Researcher: The target is a bacteriocin immunity protein from Streptococcus: MGTLRWFAGGQERRGRAIFLINQMFSEFDSKNANPLYQVLDSYRTELKFDETSTPYILNRMNIDISKVLLNNNIRLSSTESSQLKELRALSHIRII

The starting nanobody, numbered sequentially like the target, is: EVQLVESGGGLVQAGGSLRLSCVASGIILELTFMAWYRQPPGNERDWVATIRGDRIKYADSVKGRFTVSRDNAKNTLYLQMNSLEPEDTATYYCWDVRRRIWGQGTLVTVSS

Modeller: All the structures and binding changes here are computed, and none is confirmed by measurement.

Researcher: The first round edits the nanobody with I56T+R100W. Is predicted binding diminished?

Modeller: Yes, greatly. In the starting design, R100 in CDR3 lies against the target's V39 and S42, hydrogen-bonds to S42 and forms a salt bridge with D64. I56 in CDR2 only grazes target F49. The variant has no reliable pose. Tryptophan cannot supply the charge pair, a plausible cost, though two edits share the result. The starting design remains the template.

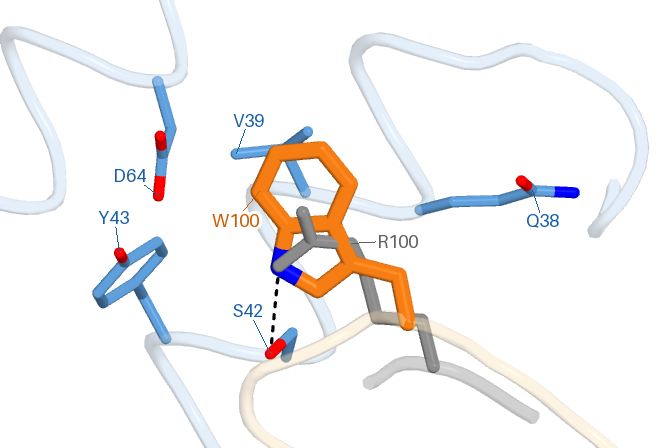
R100W beside target V39, S42 and D64, with the old side chain gray, the new one orange and target residues blue. Only one of the repeated predictions is pictured each time, with dashes for its possible hydrogen bonds; a bond that most other predictions lack is treated as absent in the text.

Researcher: Describe the predicted consequence of R55Y+K57V.

Modeller: Decline. Both original CDR2 residues rest on the target's F49, and R55 also hydrogen-bonds to its backbone. The variant cannot be placed with confidence. It gives up two long, positive side chains near the target's acidic D50 and E51, which may be the trouble.

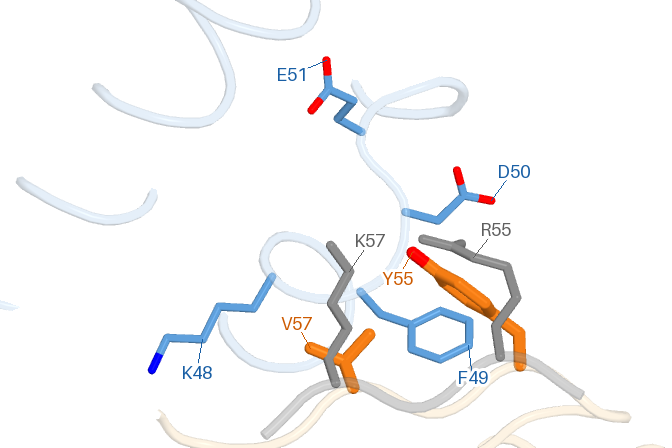
R55Y and K57V with target F49, D50 and E51.

Researcher: How does V97L+R100K stack up against the template?

Modeller: Far behind in predicted binding, with no dependable pose. The template's V97, in CDR3, sits against target S42 and T45, its backbone hydrogen-bonded to S42. Leucine may crowd that helix, or lysine may keep R100's charge without matching its hydrogen-bonding geometry. The pair doesn't distinguish these possibilities.

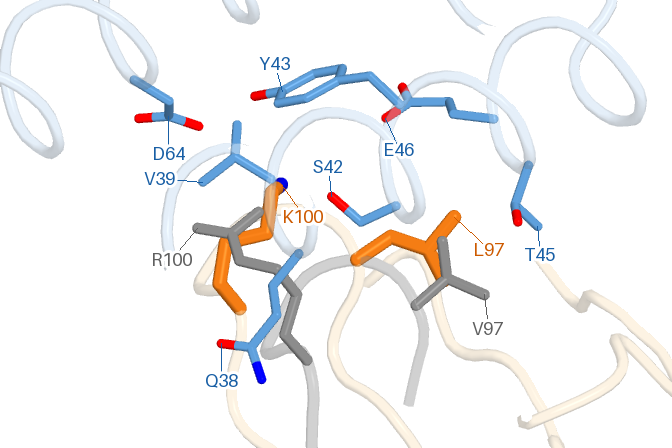
V97L and R100K with target S42, T45 and D64.

Researcher: Does F33L enhance binding?

Modeller: Yes, it is predicted to. In CDR1, F33 contacts only the target's F49, whereas leucine reaches both F49 and E46. The binder's R55 also gains a hydrogen bond to the backbone of target D50. A smaller, more flexible hydrophobic side chain seems to fit this spot better. F33L joins the template.

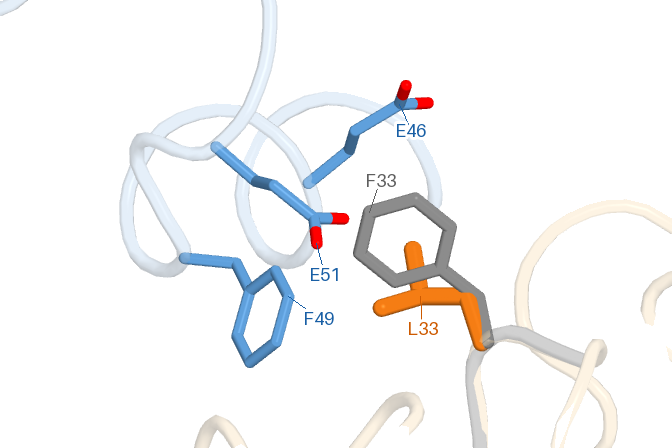
F33L with target E46 and F49.

Researcher: Would you classify R52K as affinity-enhancing, affinity-reducing or neutral?

Modeller: Neutral, by prediction. R52 in CDR2 leans on target F49 and forms a salt bridge with E51. Lysine does both and also packs against E51, while the binder's R55 stops doing so. Either long, positive side chain appears to serve. The template keeps arginine.

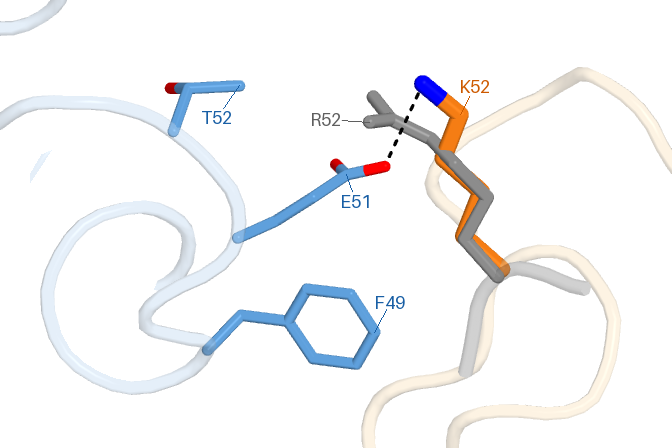
R52K with target F49 and E51.

Researcher: Pick the word for R98W: stronger or weaker?

Modeller: Much weaker, as modelled. R98 in CDR3 lies against the target's E46 and forms a salt bridge with it, despite the like charge of target R60 nearby. With tryptophan, no credible pose emerges. Losing the charge pair probably hurts, and the bulky ring may add to the cost.

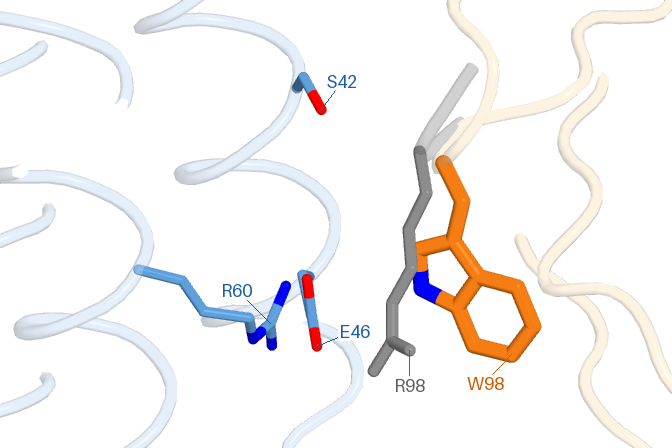
R98W laid onto the earlier design's pose, with target E46 and R60.

Researcher: Is binding diminished with I51E+R55F?

Modeller: Yes, predicted binding falls sharply. The template's R55 hydrogen-bonds to the backbone of target F49 and D50 and packs against F49 and E51. Phenylalanine cannot donate those bonds and merely brushes F49. Binder position 51 hardly touches the target either way, but a charge there could disturb CDR2 itself. A new salt bridge from framework E44 to target K31 doesn't compensate.

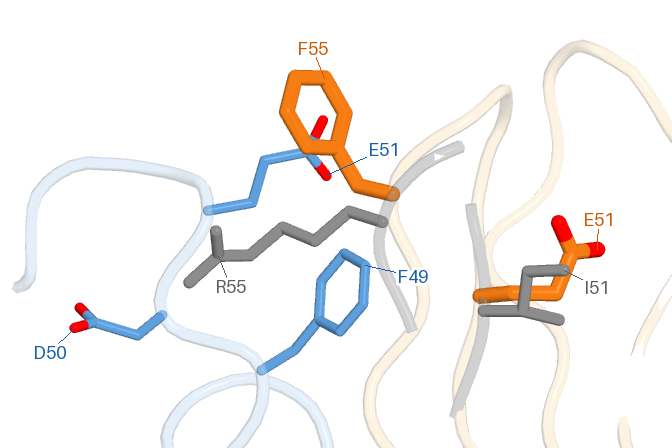
I51E and R55F with target F49, D50 and E51.

Researcher: What is the expected consequence of R52K+I56T?

Modeller: None. K52 again keeps the contacts with target F49 and E51, and T56 grazes F49 as isoleucine does. Framework R45 picks up target N32, while the binder's R55 loses its contacts with D50 and E51. Neither edit is kept. Since I56T is tolerated here, R100W becomes the likelier cause of the first round's loss.

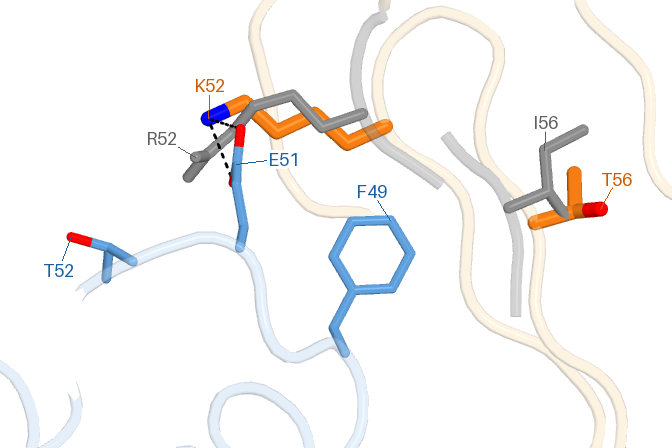
R52K and I56T with target F49 and E51.

Researcher: Where does L33S+I56T stand against the template?

Modeller: Far behind, the predictions say, and its position on the target is uncertain. L33 covers target E46 and F49, and serine is probably too small and polar to replace it. Given the previous round, I56T is the less likely cause, although L33S is not tested alone.

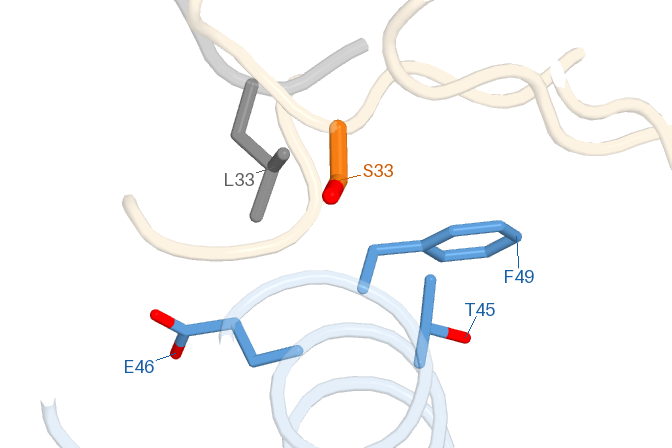
L33S with target T45, E46 and F49.

Researcher: Does V97P+R100D enhance binding?

Modeller: No, it greatly reduces predicted binding and leaves no trustworthy pose. Proline constrains the loop and lacks a backbone NH, so it could disrupt V97's hydrogen bond to target S42. Aspartate is too short to mimic R100's packing on target Q38, V39 and S42, and would repel its partner D64. Either edit could be responsible.

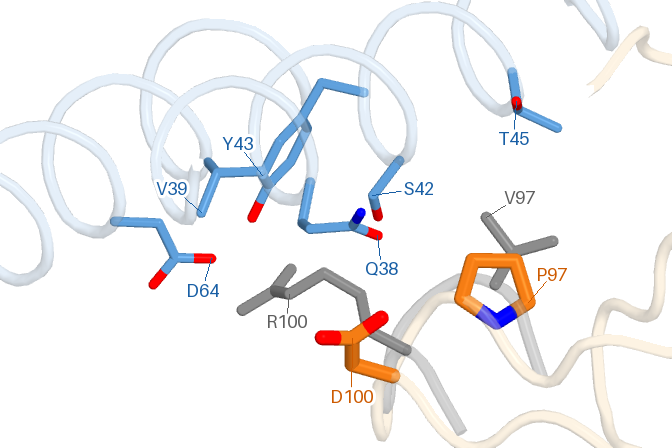
V97P and R100D laid onto the earlier design's pose, with target S42, T45 and D64.

Researcher: How would you classify A35H+W95S?

Modeller: Strongly affinity-reducing in the prediction, with no convincing pose. W95 in CDR3 rests on the target's D41 and S42, while A35 in CDR1 makes no steady contact. Serine removes a large ring, and histidine adds bulk where there may be little room. I can't say which matters more.

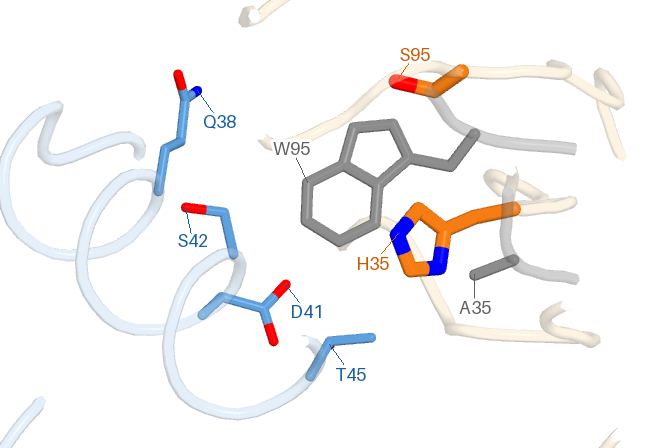
A35H and W95S with target D41, S42 and T45.

Researcher: Is R98S stronger or weaker?

Modeller: Weaker, by prediction. The salt bridge to target E46 disappears, and serine makes no lasting contact. CDR2 rearranges too: R52 switches from target E51 to D50, K57 takes up E51, and R55 loses its hold on both. With both a small and a large neutral replacement faring worse, R98's charge looks valuable.

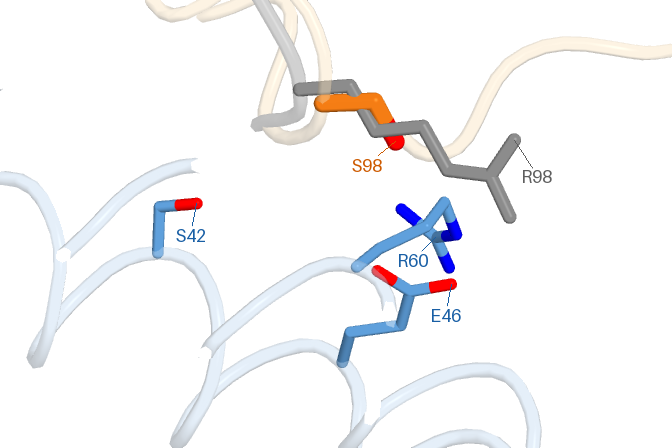
R98S with target S42, E46 and R60.

Researcher: Is binding diminished with E30R+W95T?

Modeller: No, it is predicted to be enhanced. Position 30 in CDR1 has no steady target contact before or after, and T95 gives up the tryptophan's packing on target D41 and S42. Elsewhere, the binder's R45 meets N32 and R100 regains its hydrogen bond to S42, while V97 loses its backbone bond to S42. These contacts don't clearly explain the gain. E30R might make the binder's overall charge suit this acidic surface, but neither edit is isolated. Both join F33L in the template, so the ring at 95 is not indispensable.

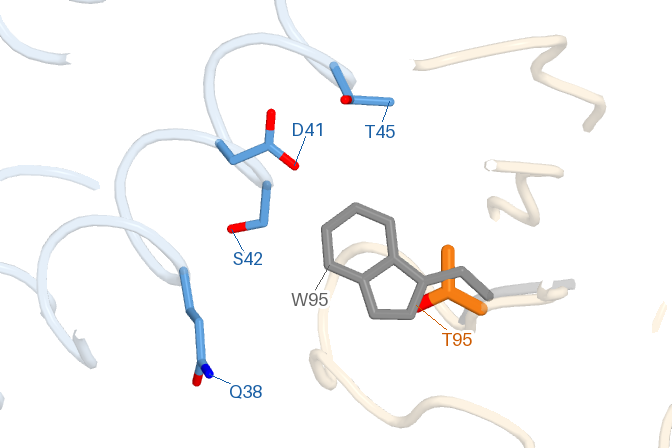
W95T with target D41, S42 and T45.

Researcher: Give me a verdict on the effect of R55E.

Modeller: Decline, as computed. In this template, R55 touches target F49, hydrogen-bonds to its backbone and forms a salt bridge with E51. Glutamate retains only the packing and brings negative charge to an acidic loop. Together with the tyrosine and phenylalanine variants, that suggests this position favors a positively charged hydrogen-bond donor.

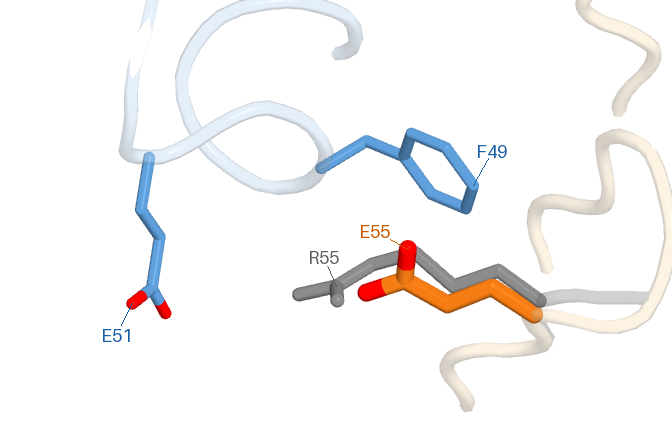
R55E with target F49 and E51.

Researcher: How does L33F+R100Y compare with the template?

Modeller: It is predicted to fall far behind, with no reliable pose. L33F undoes an earlier gain at target E46 and F49, and tyrosine cannot replace R100's salt bridge with target D64. Every replacement of R100 so far accompanies a large loss, though always alongside another edit.

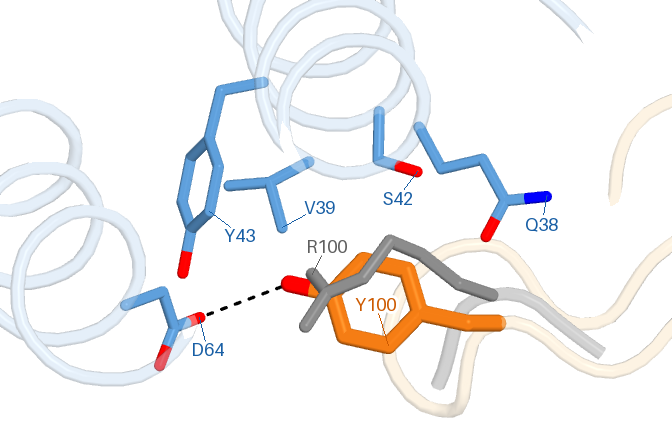
R100Y with target V39, S42 and D64.

Researcher: Does R52W enhance binding?

Modeller: No, modelled binding drops steeply. Tryptophan still lies against target F49, but the salt bridge that R52 makes with D50 in this template is gone, as is the contact between framework R45 and target N32. Since lysine is tolerated at 52, positive charge seems to matter more than an aromatic partner for F49.

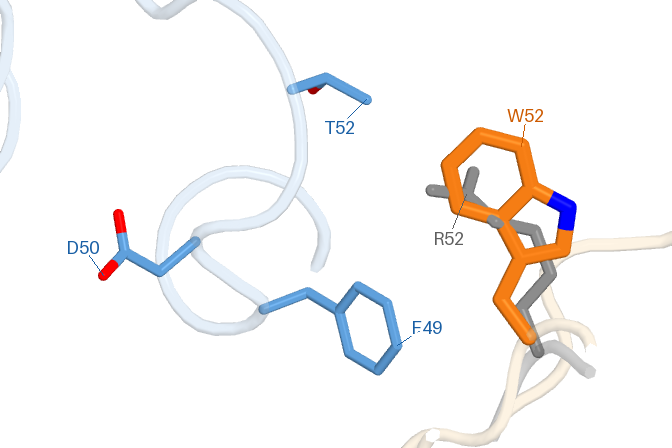
R52W with target F49 and D50.

Researcher: Which class does K57Y fall into?

Modeller: Affinity-reducing, by a large predicted margin. K57 both rests on target F49 and pairs with E51, and tyrosine preserves only the first contact. The lost salt bridge is the likely cost, consistent with the decline in the variant carrying K57V.

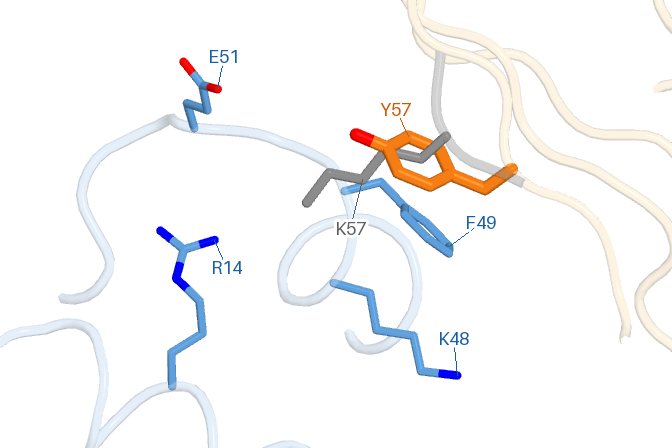
K57Y with target F49 and E51.

Researcher: And R98D, stronger or weaker?

Modeller: Far weaker, according to the prediction. Aspartate turns the salt bridge with target E46 into a meeting of like charges, and framework R45 loses target N32. Any attraction to the target's R60 apparently fails to offset this. Arginine stays.

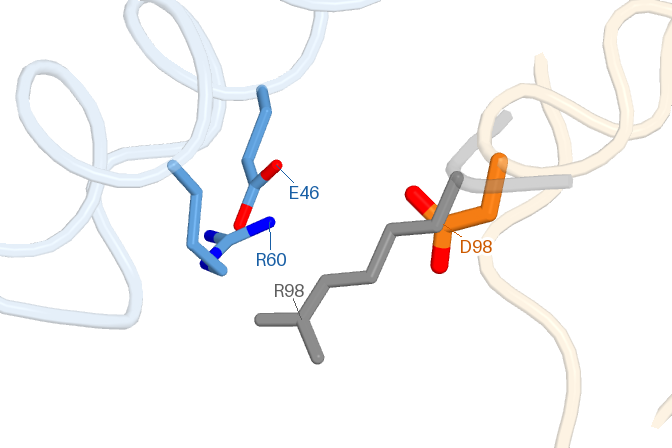
R98D with target E46 and R60.

Researcher: Which design comes out best overall?

Modeller: The one carrying E30R+F33L+W95T. It is predicted to bind far better than the starting design, with moderate confidence in the modelled interface. Its sequence is: EVQLVESGGGLVQAGGSLRLSCVASGIILRLTLMAWYRQPPGNERDWVATIRGDRIKYADSVKGRFTVSRDNAKNTLYLQMNSLEPEDTATYYCTDVRRRIWGQGTLVTVSS

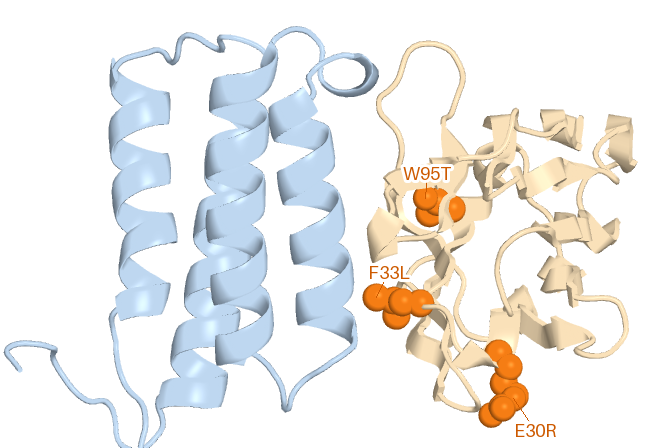
The final complex, with the target pale blue, the binder pale orange and side chains that differ from the start as orange spheres.

Researcher: What does this target want from a binder?

Modeller: The predictions favor close packing around the target's F49, with positive charges for the acidic residues nearby. At binder position 33, leucine does better than phenylalanine, and serine looks too small. R52, R55 and K57 each seem to do two jobs, laying a long side chain against F49 while pairing with target D50 or E51. Lysine also serves at 52, and R55 adds a hydrogen bond to the target's backbone.

In CDR3, the predictions favor R98 facing target E46 and, less directly, R100 reaching S42 and D64. V97 is best left against S42 and T45, though its replacements are only seen in pairs. The binder's Y37, which hydrogen-bonds to target D41 and T45, and T50, which touches T45 and F49, contribute contacts but are untested. R30 and T95 are favored as a pair, and position 56 appears to tolerate threonine.

The main thing to avoid is trading the interface's positive residues for aromatic, small or acidic ones. Even where a ring keeps the contact with F49, predicted binding falls when the charge pair goes.